Biochemist: The target is a bacterial cysteine-rich CPCC domain-containing protein: MMQEKESRLPCPCCESLTIGVRDDYEICPVCGWEDDPVQSDDPTFAGGANQSSLNEARKHWQTTRTKVH

The starting antibody Fv, numbered sequentially along each chain, is: VH: QVQLQESGPGLVKPSETLSLTCSVSGGSIRGQFWTWIRQPPGKGLEWVGYINALLNTRYNPSLKSRITISVAPSKNHFSLELTSMTAADTAVYYCARGNRDLLSALDYWGQGTLVTVSS VL: DIVMTQSPVSLPVTPGEPASISCNSSQSHLQSNRNNYLDWYLQKPGQSPKLMIYLVSNRAFGVPDRFSGSGSGTDFTLKISRVEAEDVGVYYCMQRIRSLQTFGPGTRVDIK

Predicted complex (target, then binder):
Amino acid sequence: MMQEKESRLPCPCCESLTIGVRDDYEICPVCGWEDDPVQSDDPTFAGGANQSSLNEARKHWQTTRTKVH
Amino acid sequence: QVQLQESGPGLVKPSETLSLTCSVSGGSIRGQFWTWIRQPPGKGLEWVGYINALLNTRYNPSLKSRITISVAPSKNHFSLELTSMTAADTAVYYCARGNRDLLSALDYWGQGTLVTVSS
Amino acid sequence: DIVMTQSPVSLPVTPGEPASISCNSSQSHLQSNRNNYLDWYLQKPGQSPKLMIYLVSNRAFGVPDRFSGSGSGTDFTLKISRVEAEDVGVYYCMQRIRSLQTFGPGTRVDIK
Repeated sequence: MMQEKESRLPCPCCESLTIGVRDDYEICPVCGWEDDPVQSDDPTFAGGANQSSLNEARKHWQTTRTKVH
Repeated sequence: QVQLQESGPGLVKPSETLSLTCSVSGGSIRGQFWTWIRQPPGKGLEWVGYINALLNTRYNPSLKSRITISVAPSKNHFSLELTSMTAADTAVYYCARGNRDLLSALDYWGQGTLVTVSS
Repeated sequence: DIVMTQSPVSLPVTPGEPASISCNSSQSHLQSNRNNYLDWYLQKPGQSPKLMIYLVSNRAFGVPDRFSGSGSGTDFTLKISRVEAEDVGVYYCMQRIRSLQTFGPGTRVDIK
């Protein structure tokens, strides 16, 4: 079990509370998004720390959810 | 239960490209991390690389120019290509799942496949 | 690059006694989210590695409660409170900070 912390922030892509400091290139262990400030400021920008843009990553993440039922 | 199985040639000639496939059953390939690890005979484990839930790749820097990892979602497989093989690349190759619910710890491993590089 | 070390290299054990394995990272990678991305794997003879402990101290499914992990920053420990014959094999720590994954060199646990 992971120790939860007061300061944890949502991943820009999957919204899991895995980020400790915003915009510091932390990598979400749930989806793999690297928190690149340029890509967060411009969600259409591809080719930063992540190959895809934030918009593309969010869209892809939604398609990777297993069937809820 | 998720199961992984490596397949590919057991013998590769020097300078040629290794191509391995990991088949995944009992779960979808989508939404997880998929990892390759190797172990030279009698030696320790070495991470080769992974492809994450967003299809971004990360590779071991000592190998990275030679590695390609990819996913074939329609076949529920992921693959490793390693170019310019040498005797130093002789190893058992494992595929493994990085379980997103365990924050990408490697919870299921294949049985491993020995790849020998011989002249 | 991060270098992982483990001690001891070889650990002969007597069944029923405690055992302790150390893992050290060349860099402190305590993340700002307070997670230490360090896992432990056991490779029994002739088998694939098996996840034992993830994120320092969480036991994986099916792992007996005699296994525990601790540590932070650069120094981590795996303890077995009462070693059993089935616990023999090579134990690897693995760090996965900032997407890179590095295994330690392994600690061989054998029955005396």

Structural biologist: All structures and outcomes here are computed, not measured, and each effect comes from comparing predicted interfaces.

Biochemist: VL Y37, in CDR-L1, rests against the target's P29. Does Y37N weaken binding?

Structural biologist: Yes, it is predicted to. The asparagine finds no lasting contact, and nearby VL S32 and N33 lose backbone hydrogen bonds to target V21 and T18. An aromatic ring is a good partner for proline, and a short amide probably cannot reach as far. We keep tyrosine.

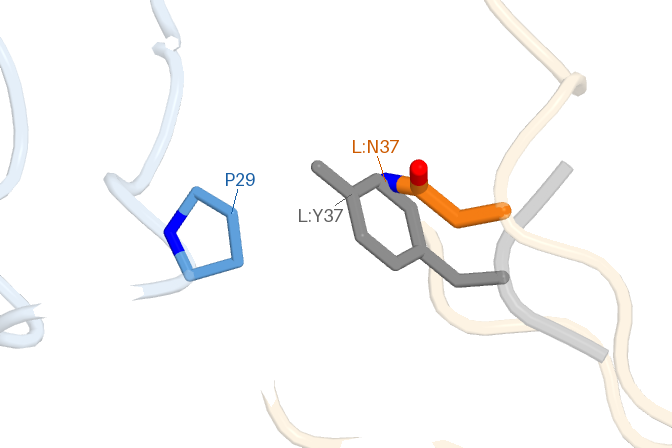
VL Y37N beside target P29, with the old side chain gray, the new one orange and target residues blue. In every panel, a dashed line is a polar contact in that particular model; only those that persist from model to model count as bonds in the text.

Biochemist: VH A53, in CDR-H2, touches target C31 and W61, and its backbone hydrogen-bonds to H60. Should A53P be avoided?

Structural biologist: No, it boosts predicted binding and becomes the reference. Proline keeps those contacts. Elsewhere, VH F33 gains target V30 and VH R100 bonds to the target's T64 backbone, while VH R30 loses its contact with T64 and VH S104 its bond to P29. The ring may steady the loop while still fitting this hydrophobic spot.

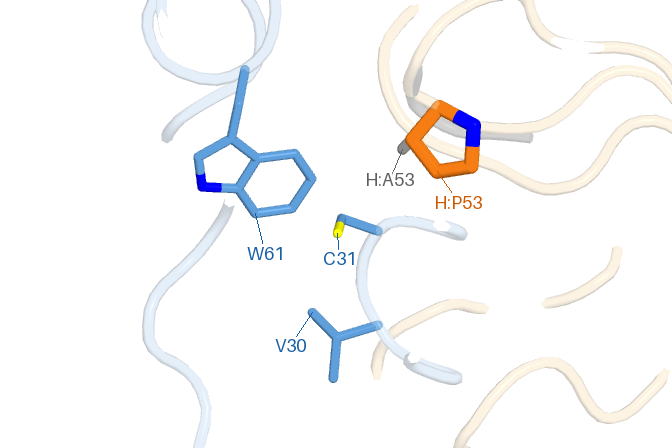
VH A53P with target V30, C31 and W61.

Biochemist: VL R98, in CDR-L3, forms a salt bridge with target D24 and bonds to the backbone of D24 and Y25. Your verdict on R98N: tighter, looser or the same?

Structural biologist: About the same in the model, so arginine stays. Asparagine gives up those interactions and only grazes target I27. Perhaps water competes well for these polar groups, leaving the salt bridge worth little overall.

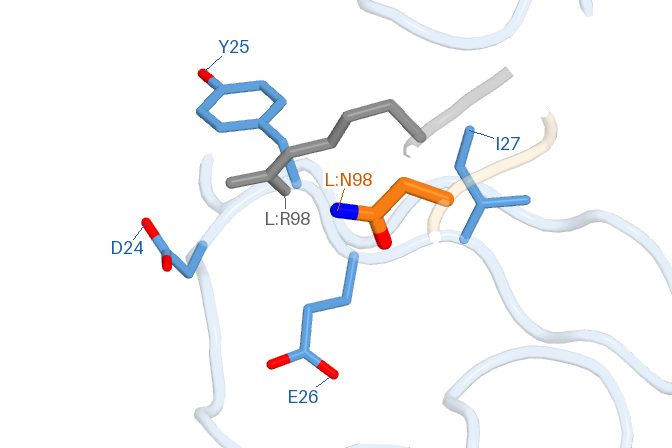
VL R98N with target D24, Y25, E26 and I27.

Biochemist: VH S104, in CDR-H3, now only brushes target P29. Is the S104I variant a poorer binder than the reference?

Structural biologist: Yes, a poorer one by prediction, so serine remains. Isoleucine meets target I27, and the binder shifts position. New contacts form, but VH F33 loses target V30 and C31, and VH P53 loses W61. The branched side chain probably needs more room than the original arrangement allows.

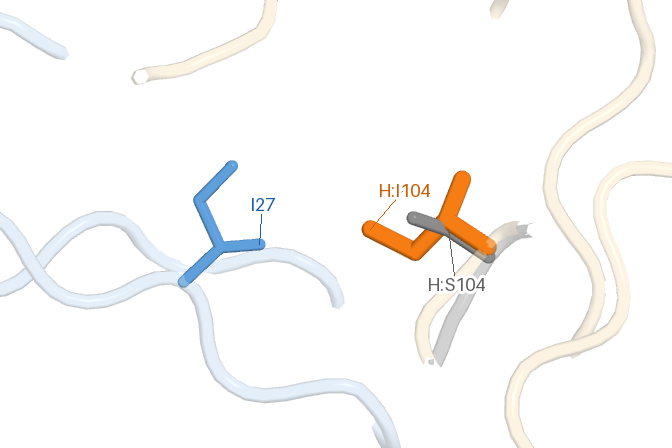
VH S104I near target I27, with the old binder superimposed on the new pose.

Biochemist: Back to VH P53, which lies against target C31 and W61. How would P53F change the interaction?

Structural biologist: It would be expected to weaken it greatly, and we keep proline. No reliable binding arrangement emerges, so I cannot describe new contacts. Since alanine and proline both fit, the likeliest explanation is that a phenyl ring is too large.

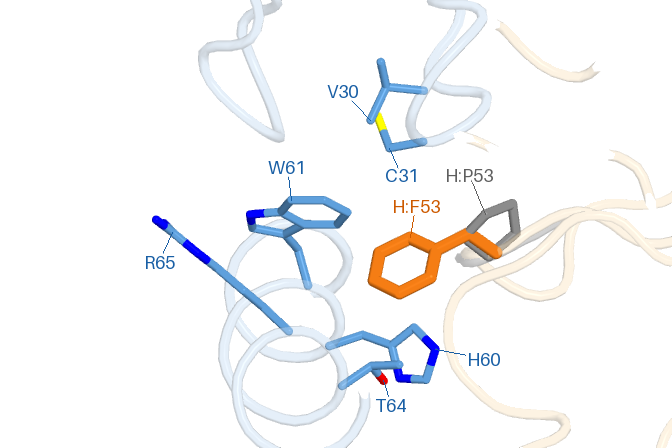
VH P53F with target V30, C31, H60, W61, T64 and R65.

Biochemist: VH L55, also in CDR-H2, leans on target H60. Is L55S likely to make the binder stickier?

Structural biologist: No, predicted binding is essentially unchanged, and leucine stays. Serine hydrogen-bonds to H60, and VH N56 picks up a bond to target S52. Histidine accepts both nonpolar and polar partners, so this may be an even trade.

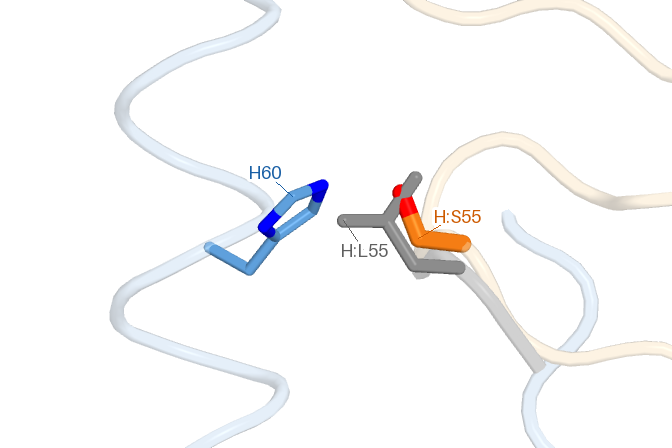
VH L55S beside target H60.

Biochemist: VH R100, in CDR-H3, lies along target V30 and W61 and hydrogen-bonds to T64, including its backbone. Does R100Y weaken binding?

Structural biologist: Yes, according to the prediction, so it is dropped. Tyrosine holds on to V30 alone. Arginine offers a flexible, partly nonpolar stem with hydrogen-bond donors at its tip, and a rigid ring apparently cannot follow the same path.

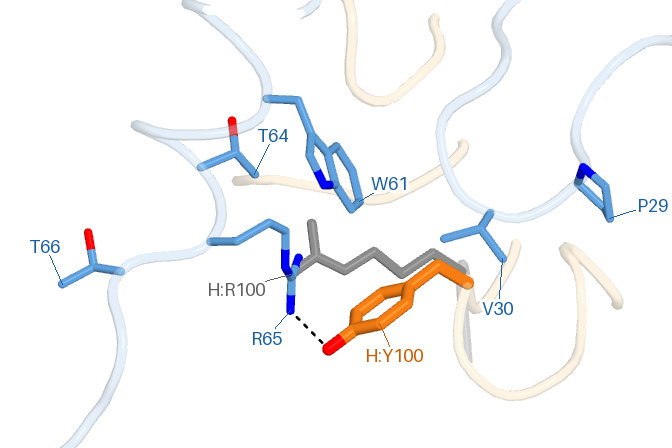
VH R100Y with target P29, V30, W61, T64, R65 and T66.

Biochemist: VH F33, in CDR-H1, covers the target's P29, V30, C31 and G32. Should F33I be avoided?

Structural biologist: Yes, predicted binding drops sharply, and phenylalanine stays. The model cannot place this variant on the target with confidence. Isoleucine is hydrophobic too, so I suspect shape matters: a broad, flat ring can cover that stretch of loop in a way a branched chain cannot.

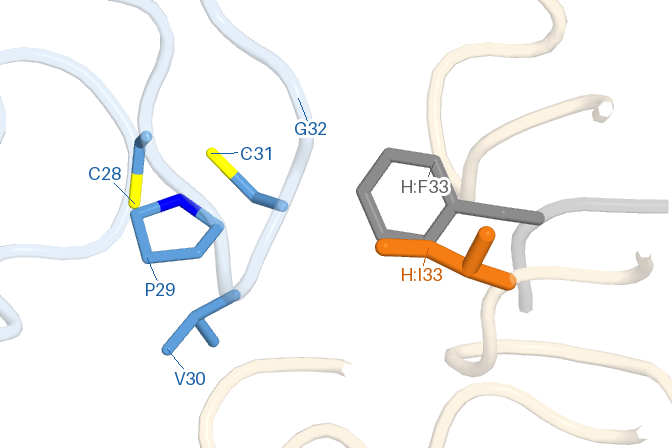
VH F33I with target C28, P29, V30, C31 and G32.

Biochemist: VH R100 still spans target V30, W61 and T64. With R100W, is binding tighter, looser or the same?

Structural biologist: Looser, as modelled, so we retain arginine. Like tyrosine, tryptophan touches only V30, losing W61 and the bonds to T64. Both results suggest that aromatic bulk is no substitute for flexible reach here.

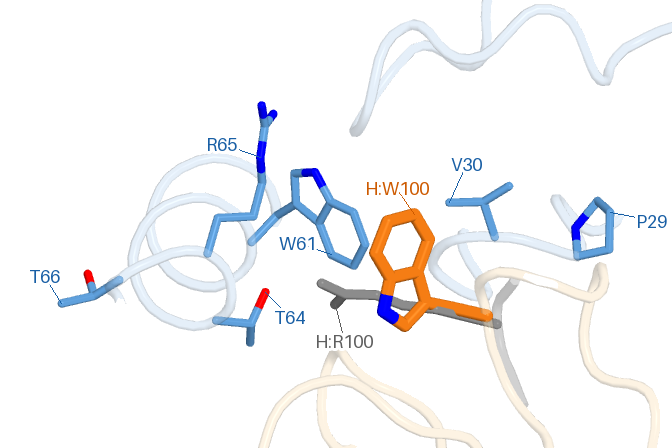
VH R100W with target P29, V30, W61, T64, R65 and T66.

Biochemist: VH N52, in CDR-H2, sits against target G32 and hydrogen-bonds to its backbone. Is the N52S variant a poorer binder than the reference?

Structural biologist: No, it is predicted to be a better one, and it becomes the reference. Serine makes only glancing contact with target C31 and G32. However, VH L54 gains a backbone-to-backbone hydrogen bond with C31, and VH R58 reaches target I27. A smaller residue may let the loop settle closer, outweighing the lost bond.

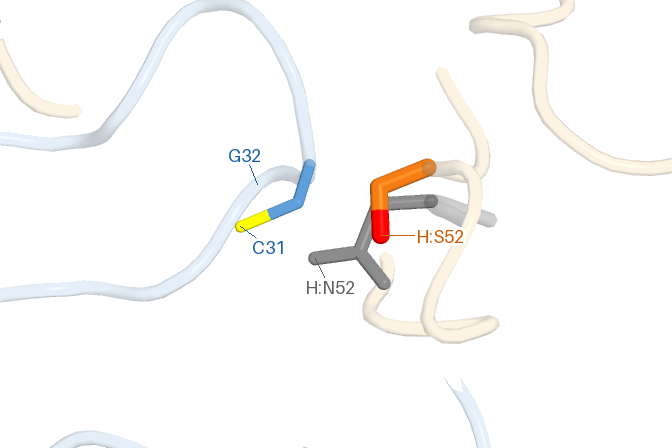
VH N52S with target C31 and G32.

Biochemist: Further along that loop, VH N56 bonds to the backbone of target G32. How would N56E change the interaction?

Structural biologist: It should strengthen it, the model says, so this is the new reference. Glutamate lies against target N50 and Q51 and bonds to the backbone of Q51 and S52. VH R58 adds bonds to target N50 and the A49 backbone, though VH R100 loses one to T64. The longer side chain probably brings its carboxylate within reach of backbone NH groups, tying in another target loop.

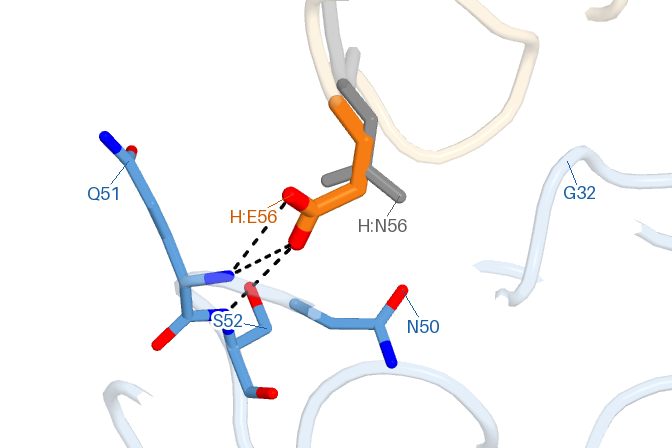
VH N56E with target G32, N50, Q51 and S52.

Biochemist: VH L54 nestles among target C13, C31, W33, A57 and W61. Is L54M likely to make the binder stickier?

Structural biologist: No, it is predicted to be far less sticky, and leucine stays. Methionine keeps most of those neighbors but exchanges W33 for H60, while VH P53 loses target W61. Leucine's branched end may fill this pocket more snugly, although the contacts alone hardly explain so large a drop.

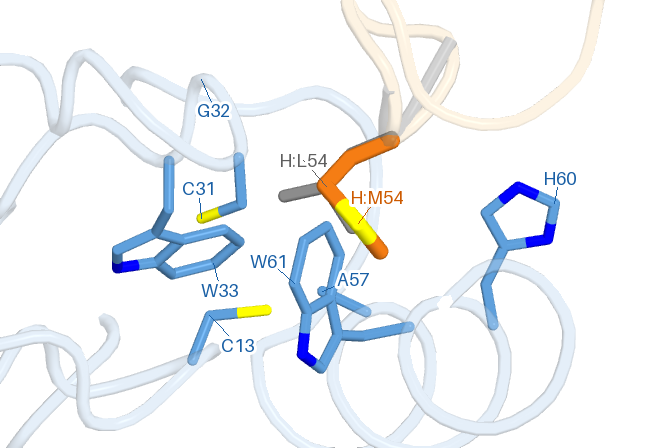
VH L54M with target C13, C31, G32, W33, A57, H60 and W61.

Biochemist: VH E56 touches target N50 and Q51 and bonds to the Q51 and S52 backbone. Does E56M weaken binding?

Structural biologist: Yes, computed binding falls, so we keep glutamate. Methionine touches target W33 and N50 but makes neither hydrogen bond, and VH R58 swaps its bond to the target's A49 backbone for one to G32. With asparagine too short and methionine nonpolar, this position seems to need both length and a good hydrogen-bond acceptor.

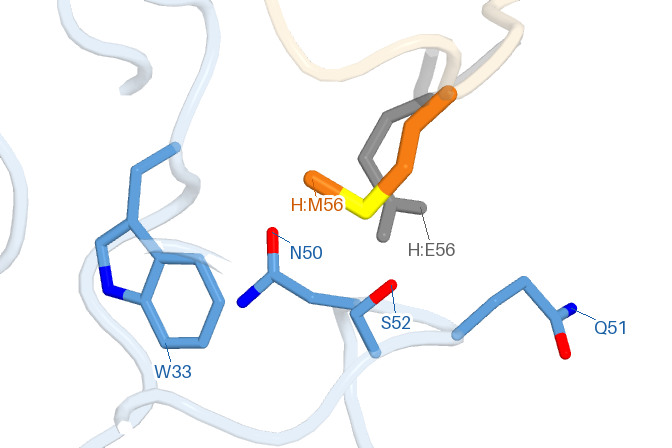
VH E56M with target W33, N50, Q51 and S52.

Biochemist: VL I97, in CDR-L3, has no consistent contact with the target. Should I97S be avoided?

Structural biologist: Not necessarily; it is predicted to be neutral, and the reference stands. Serine also stays clear of the target. Neighboring VL R98 gains a bond to the target's Y25 backbone without evident benefit, which fits the earlier tolerance of its replacement.

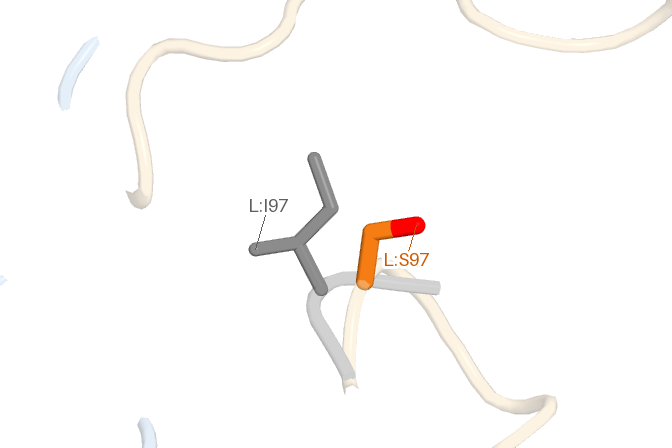
VL I97S, with no target residue close enough to be drawn.

Biochemist: VL S32, in CDR-L1, has no stable target contact in the current reference. What is the verdict on S32D: tighter, looser or the same?

Structural biologist: Much the same by prediction, so serine remains. Aspartate touches target V21 but brings its negative charge near target D24 and E26. The added contact and the repulsion may cancel, or both may be weak.

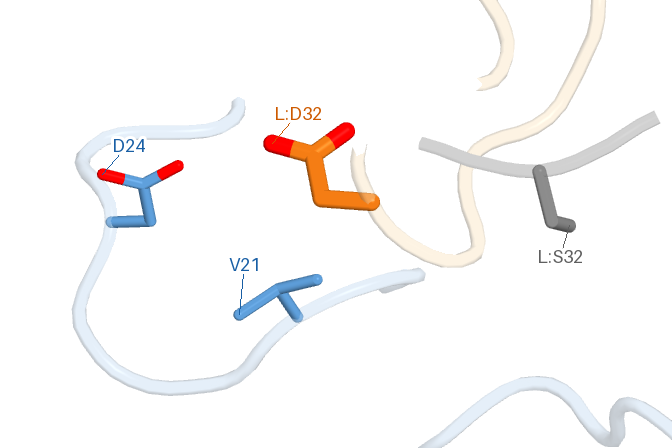
VL S32D near target V21 and D24, with the old binder superimposed on the new pose.

Biochemist: Next door, VL Q31 just skims target V21 and D24. Is the Q31N variant a poorer binder than the reference?

Structural biologist: No, the model finds them about equivalent, and glutamine stays. The shorter asparagine has no persistent contact, but there was probably little to lose.

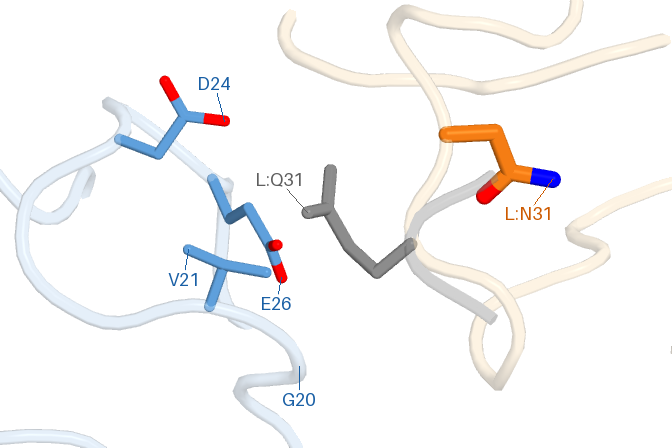
VL Q31N with target G20, V21, D24 and E26.

Biochemist: Which design comes out best overall?

Structural biologist: The one carrying VH N52S, A53P and N56E, all in CDR-H2. It is predicted to bind far better than the start, with a confidently modelled interface. Its sequence is: VH: QVQLQESGPGLVKPSETLSLTCSVSGGSIRGQFWTWIRQPPGKGLEWVGYISPLLETRYNPSLKSRITISVAPSKNHFSLELTSMTAADTAVYYCARGNRDLLSALDYWGQGTLVTVSS VL: DIVMTQSPVSLPVTPGEPASISCNSSQSHLQSNRNNYLDWYLQKPGQSPKLMIYLVSNRAFGVPDRFSGSGSGTDFTLKISRVEAEDVGVYYCMQRIRSLQTFGPGTRVDIK

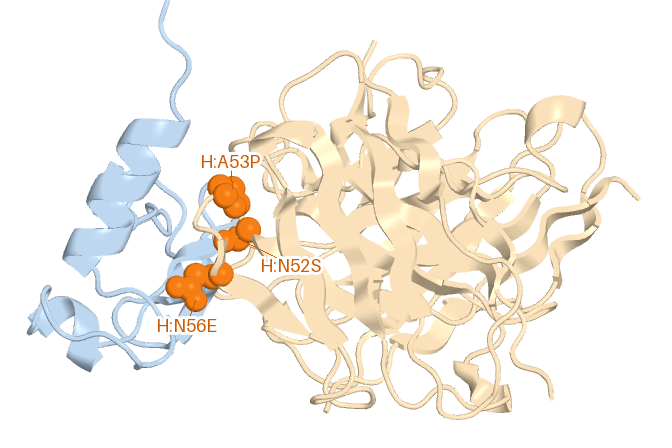
The whole final complex, with the target pale blue, the binder pale orange and the side chains that differ from the start as orange spheres.

Biochemist: So what does this target want from a binder?

Structural biologist: The predictions favor a close fit around the target's loop from P29 to G32 and the helix face bearing H60 and W61, supplied mostly by VH. That means a flat aromatic ring at VH F33, a compact proline at VH P53, and leucine at VH L54 in the pocket between target W33 and W61. They also favor small residues at VH S52 and S104, glutamate at VH E56 to engage the target's Q51 and S52 backbone, flexible arginine at VH R100, and tyrosine at VL Y37 against target P29.

VH L55 and VL Q31, S32, I97 and R98 each tolerate the replacement tried, so a visible salt bridge or an extra contact need not mean tighter predicted binding. The predictions argue against bulk at VH 53 and 104, aromatics at VH 100, methionine at VH 54 or 56, and losing the ring at VH 33 or VL 37. Even a conservative hydrophobic replacement can be costly where the modelled fit is close.